Side-chain requirements for an antibody Fv against a peptidase M1 C-terminal domain

The site posed a mixed chemical problem: a largely helical surface on which hydrophobic side chains lay among arginines, glutamates and exposed backbone groups. A binder had to cover the nonpolar patches without leaving polar groups buried and unpaired. The target was the peptidase M1 leukotriene A4 hydrolase/aminopeptidase C-terminal domain-containing protein of Chrysemys picta bellii.

Target sequence: MTLSNACVALSQRWIKGKESDLCSFGSADLKDLSSHQLIEFLTLLLLEAPLPVSYVNRMQEVYNFNAVNNSEIRFRWLRLCIQAKWEEAIPWALKMATEQGLTYYRASIAF

Starting Fv: VH: QVQLVQSGGGLVKPGGSLRLSCAASGFTLSDYGMSWIRQAPGKGLEWVSDIIGSGDITEYADFVKGRLTISRDNVKNSMYLHMNSLRVEDTAVYYCARDLALLSVWGQGTLVTVSA VL: EIVMTQSPGTLSLSPGETATLSCRASQMVKFSIVAWYQQRRGQAPRLLIYGTSNRATDTPDRFRGSGSGTDFILTISRLEPEDFAVYYCQYVDRESVTFGQGTKLEIK

All structures and outcomes were computational predictions, and binding was never measured. Numbering is sequential along each chain; antibody residues carry VH or VL, and unprefixed residues belong to the target. Each step was compared with the parent sequence, the best design up to that point, and its edits were kept only where stated.

1. VH D99→L with VL E95→Q was predicted to bind far worse. In CDR-H3, VH D99 had hydrogen-bonded to T103 and to the backbone of L102 and T103, while the VL E95 backbone had bonded to R106. The variant could not be placed reliably. Leucine's inability to accept side-chain hydrogen bonds was a likely cause, although the edits were not separated.

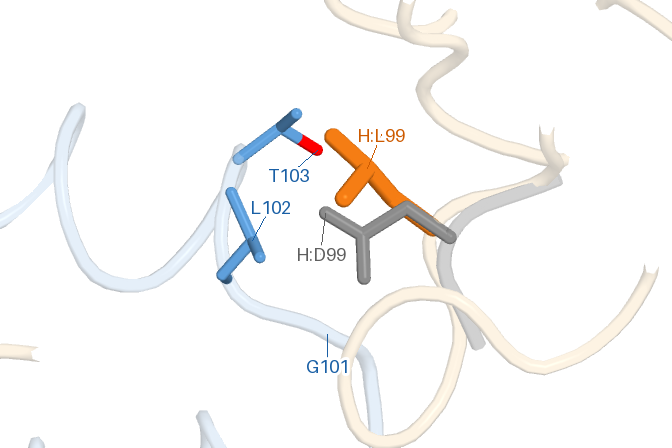
VH D99→L beside G101, L102 and T103, overlaid on the parent pose, with the old side chain gray, the new one orange and target residues blue. Here and below, any dashes link polar atoms that lie close in one sampled model; only those that persist from model to model count as bonds in the text.

2. The combination of VH D31→Y, VH I52→D, VH I57→F and VL Y50→F was far inferior by the score. Both CDR-H2 isoleucines had rested against F75, and VL Y50 against T98; VH D31 had no stable partner. No dependable pose emerged, possibly because a carboxylate at VH 52 suited its aromatic surroundings poorly.

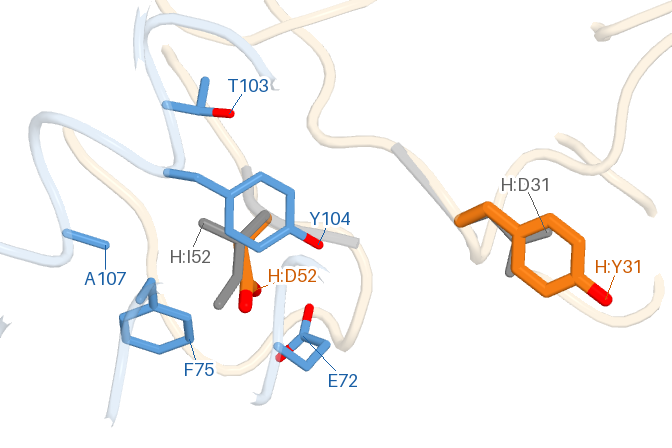
VH D31→Y and VH I52→D on the parent pose, with E72, F75 and Y104.

3. Pairing VH I52→F with VH L102→Y was predicted to be strongly deleterious. VH I52 had fitted against F75, T103 and Y104, and VH L102 against the target's own L102. The larger rings may have crowded these sites, but the modelled complex was too uncertain to show it.

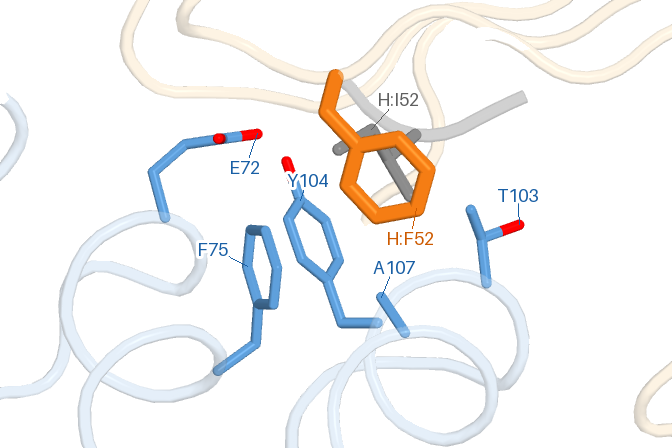
VH I52→F with F75, T103 and Y104.

4. With VH A101→K and VL F31→L, the Fv was predicted to bind better, and both edits entered the parent sequence. The CDR-L1 leucine preserved the contacts with I90 and I109 and the backbone hydrogen bond to Y105, while VL V92 gained contact with Y105. The CDR-H3 lysine only skimmed T98 to G101. Attraction to E99 was plausible, but the contacts did not clearly explain the gain.

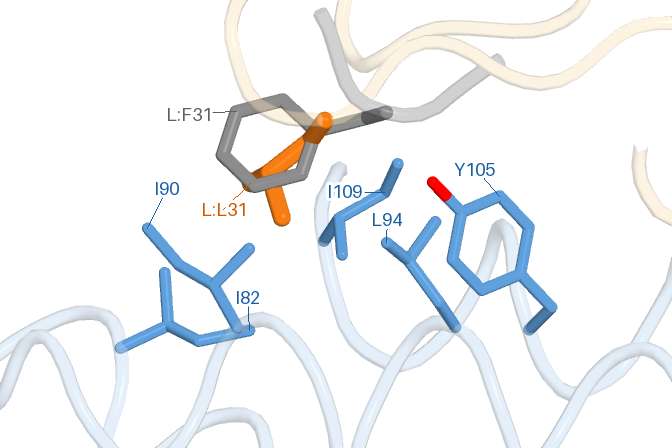
VL F31→L with I90, Y105 and I109.

5. VH I52→K and VL S96→T gave a variant predicted to bind much worse. VL S96 had merely grazed R106, whereas VH I52 had lain against F75 and Y104. The binding mode became uncertain, and a charge in that nonpolar patch was the more likely cause.

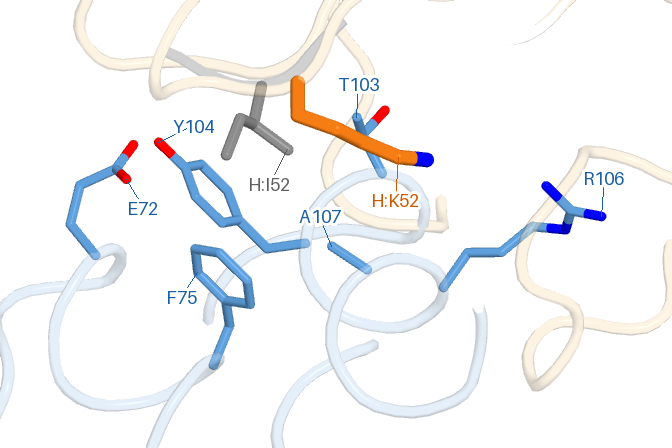
VH I52→K on the parent pose, with F75, Y104 and R106.

6. The reversion VL L31→F, together with VL Y50→N, was superior by the score, and both were carried forward. The framework asparagine kept tyrosine's contact with T98 and added a hydrogen bond to its backbone, which may have helped. VL F31 now met I90 and P91, giving up I109 and the bond to Y105, while VH K101 settled against T98 and E99.

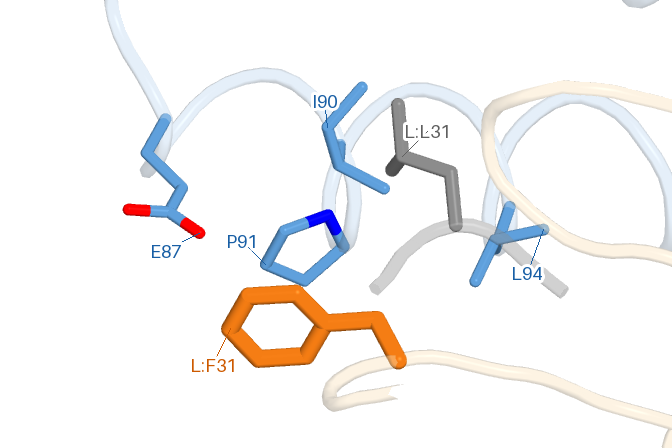
VL L31→F with E87, I90, P91 and L94, the old binder overlaid on the new pose.

7. VH G33→N plus VH D50→G was predicted to be highly deleterious. VH D50 had touched T103 and formed a salt bridge with R106, and VH G33 had lain just off T103 and Y104. No reliable pose was found; either the lost carboxylate or the added bulk could have been responsible.

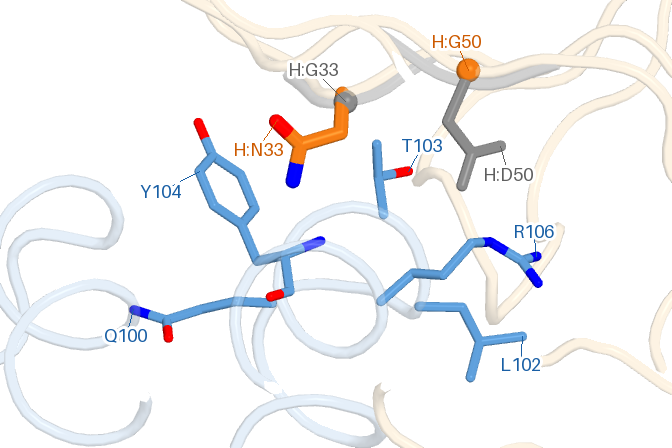
VH G33→N and VH D50→G on the parent pose, with T103, Y104 and R106.

8. A variant carrying VH G53→S, VH E59→K, VH D99→G and VL R94→W was far inferior by the score. It lacked the aspartate that had bonded to the backbone of L102 and T103, and it put a lysine near R106. The backbones of VH G53 and VL R94 had bonded to Y104 and Y105, respectively. Without a trustworthy pose, the cause remained unresolved.

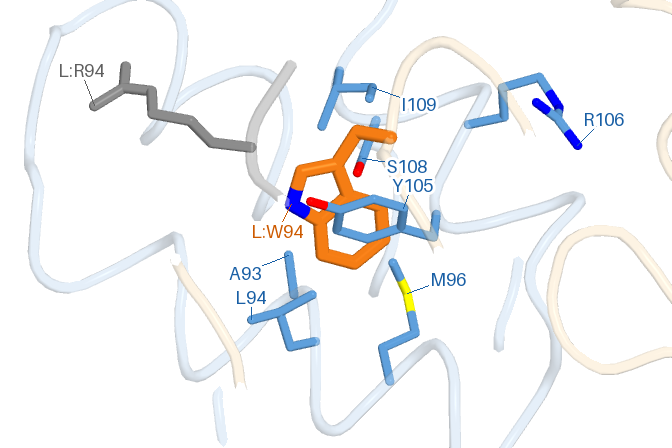
VL R94→W on the parent pose, with Y105, R106 and I109.

9. After VH M34→N and VH S54→N, predicted binding was far worse. VH S54 had hydrogen-bonded to E72 through both side chain and backbone, whereas asparagine held no lasting contact. The salt bridge from VH D56 to R76 also disappeared, although the VH G53 backbone picked up E72. VH 34 stayed marginal to the interface, so any harm there may have been internal to the antibody.

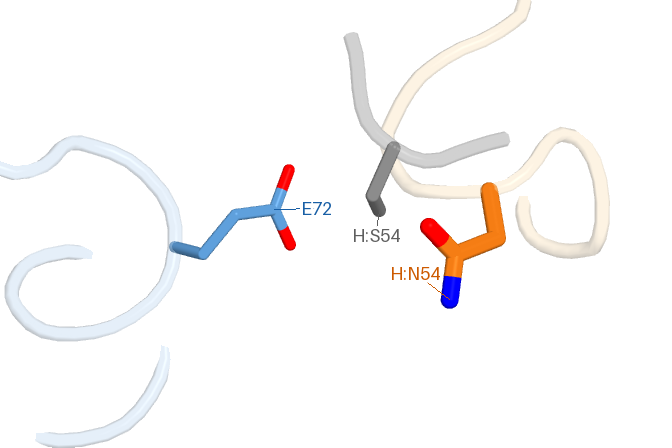
VH S54→N with E72.

10. Together, VH I57→R, VH L102→G, VL G51→A and VL S96→L were predicted to be beneficial and were retained. The arginine kept contact with A107 but left F75 and approached the like-charged R79; the other three new residues made only glancing contacts. The gain may therefore have been indirect. R106 switched its salt bridge from VH D50 to VH E59, VH K101 formed a backbone-to-backbone hydrogen bond with Q100, and VL F31 reached I82.

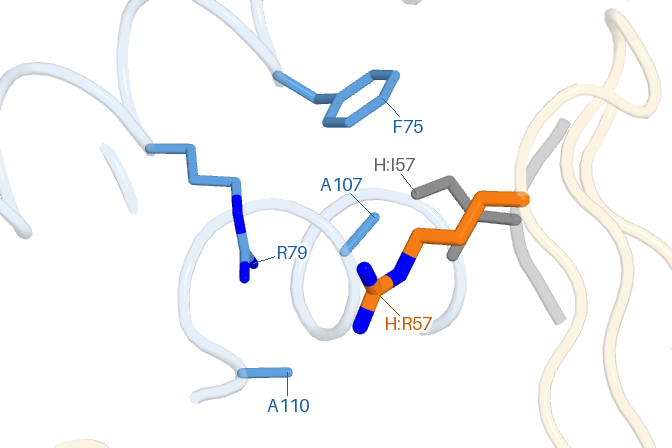
VH I57→R with F75, R79, A107 and A110.

11. VH I52→L with VL L96→H was markedly inferior by the score. Leucine still met F75 and Y104 and added T103 and A107, while VL 96 remained at the fringe of R106, so local contacts did not explain the result. Elsewhere, R106 lost its packing with VH E59 and its hydrogen bond to the VL E95 backbone, which may have mattered more.

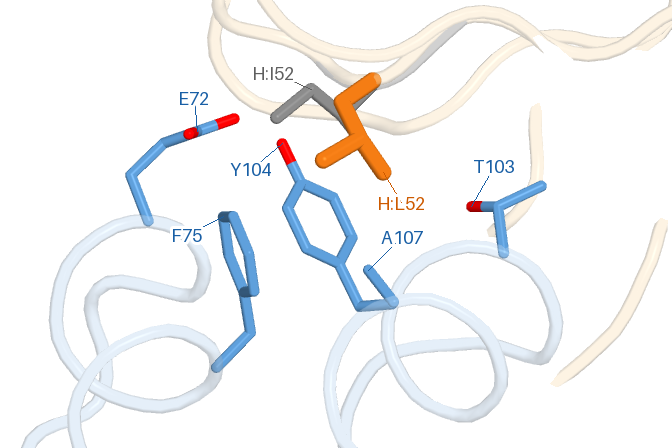
VH I52→L with F75, T103, Y104 and A107.

12. The edits VH R57→G and VL L96→F were predicted to be strongly deleterious. Glycine removed the like-charge pairing with R79 but also the contact with A107, and phenylalanine hardly engaged R106. VH E59 lost its packing and salt bridge with R106, suggesting, as in step 11, that disturbing this arginine was costly.

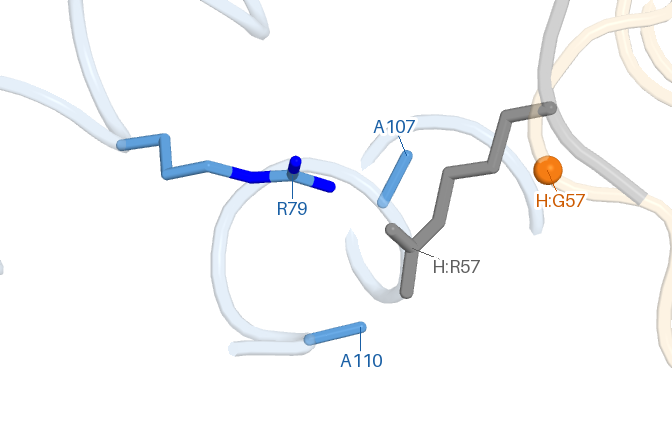
VH R57→G with R79, A107 and A110.

13. The Fv bearing VH K101→G and VL F31→L was predicted to bind worse. Glycine gave up the packing against T98 and E99 and the bond with Q100. Leucine retained I90 and I109 but fell short of I82, and the salt bridge between VL K30 and E87 was lost. Because the same leucine had accompanied a gain in step 4, removal of the lysine was a plausible contributor.

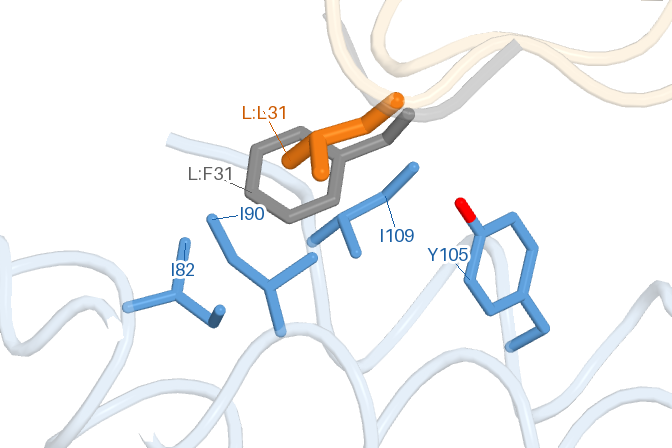
VL F31→L with I82, I90, Y105 and I109.

14. Combining VH K101→H, VL F31→L, VL N54→L and VL R94→Y left the design far inferior by the score. Histidine bonded to the backbone of T98 in place of Q100, VL L31 moved to P91 and L94, and VL L54 had no steady partner. Tyrosine touched I90 and I109 but lost the hydrogen bonds VL R94 had made to R106 and I109. The R106 salt bridge also returned to VH D50, and no single cause stood out.

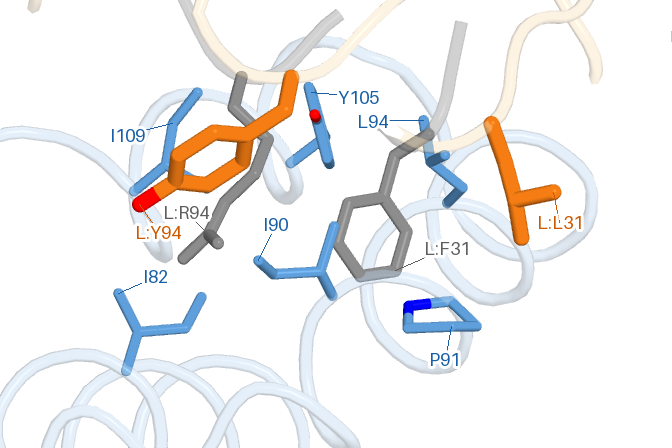
VL R94→Y and VL F31→L with I90, P91, L94 and I109, the old binder overlaid on the new pose.

15. VH G33→N with VH S35→R was predicted to bind far worse. Both small CDR-H1 residues had sat at the edge of T103, and the variant had no well-defined pose. Given step 7, there may have been little room here, although VH G33→N was never tested alone.

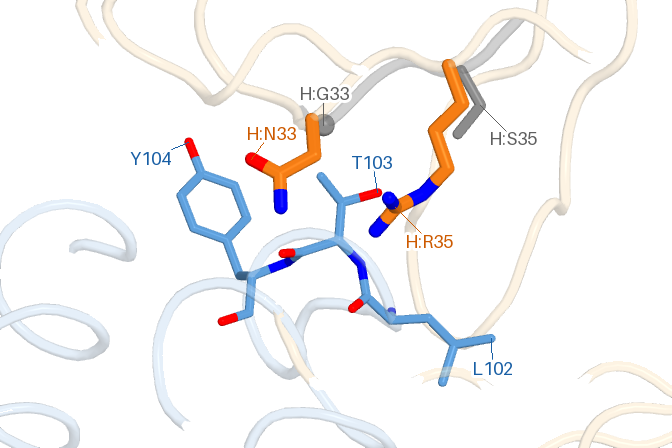
VH G33→N and VH S35→R on the parent pose, with L102, T103 and Y104.

16. Introducing VH D50→Y and VH K101→T was predicted to be severely deleterious. Tyrosine lay against Y104 and R106 instead of T103, while threonine lost the lysine's hold on T98 to Q100. The Fv shifted, perhaps to accommodate the ring, and lost contacts at A107 and E87.

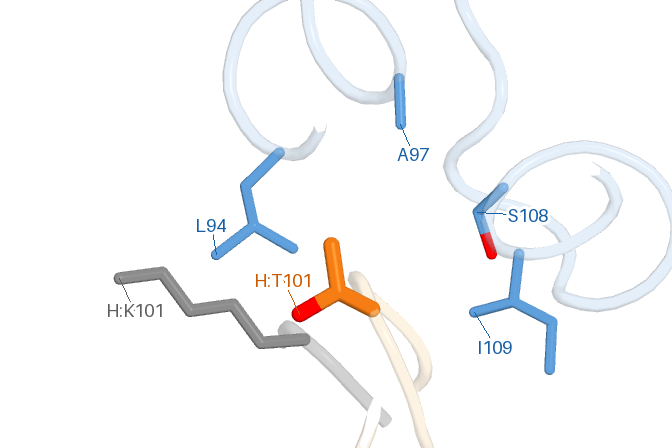
VH K101→T with L94, A97, S108 and I109, the old binder overlaid on the new pose.

17. VH D99→V and VH L100→Y produced a design far inferior by the score. Valine made none of the aspartate's hydrogen bonds to L102 and T103, and tyrosine, like the leucine before it, only brushed E99 and Q100. The pose moved, consistent with an anchoring role for VH D99.

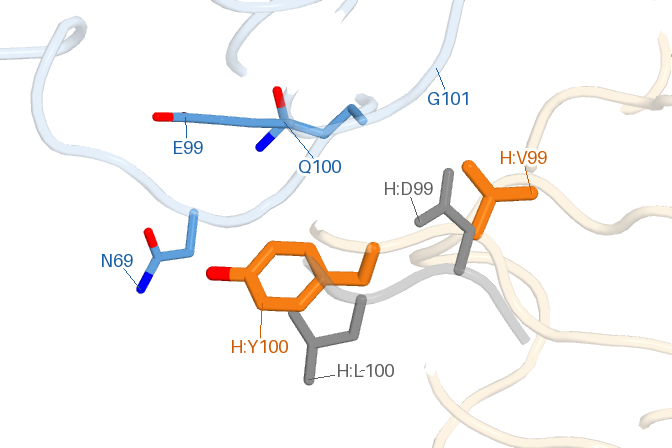
VH D99→V and VH L100→Y with E99, Q100 and G101, the old binder overlaid on the new pose.

The best design was that of step 10, which had a confidently modelled interface and was predicted to bind far better than the starting Fv. It carried VH I57→R, VH A101→K, VH L102→G, VL Y50→N, VL G51→A and VL S96→L.

Final Fv: VH: QVQLVQSGGGLVKPGGSLRLSCAASGFTLSDYGMSWIRQAPGKGLEWVSDIIGSGDRTEYADFVKGRLTISRDNVKNSMYLHMNSLRVEDTAVYYCARDLKGLSVWGQGTLVTVSA VL: EIVMTQSPGTLSLSPGETATLSCRASQMVKFSIVAWYQQRRGQAPRLLINATSNRATDTPDRFRGSGSGTDFILTISRLEPEDFAVYYCQYVDRELVTFGQGTKLEIK

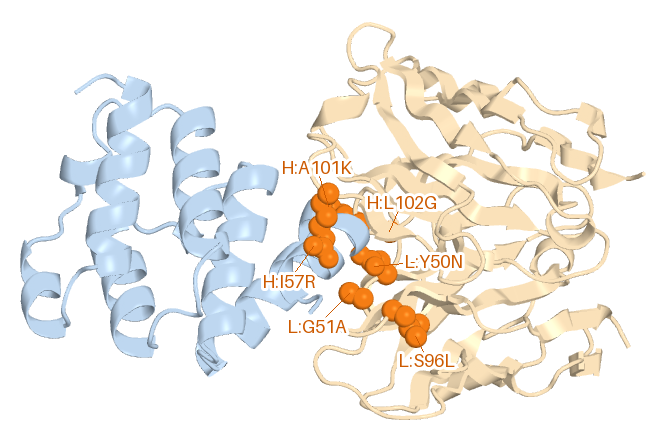
The final complex, with the target pale blue, the binder pale orange and side chains that differ from the start as orange spheres.

Because edits always came in groups, the preferences of individual positions were inferred. At the centre of the site, the predictions favored aspartate at VH 99 to pair with the backbone of L102 and T103, isoleucine at VH 52 against F75 and Y104, and a small hydrogen-bonding serine at VH 54 for E72. R106 was best served by an acidic partner, finally VH E59, together with backbone bonds from CDR-L3, including that of VL R94. Around this core, the favored design had a hydrophobic residue at VL 31, where phenylalanine spanned I82, I90 and I109, and polar side chains at VH 101 (lysine) and VL 50 (asparagine) along A97 to Q100.

The predictions disfavored variants that removed the VH 99 carboxylate, put charge or a different shape at VH 52, enlarged VH 33 and VH 35, replaced VH D50, or loosened the contacts around R106. Added nonpolar contact did not rescue designs in which these hydrogen bonds and salt bridges had been lost.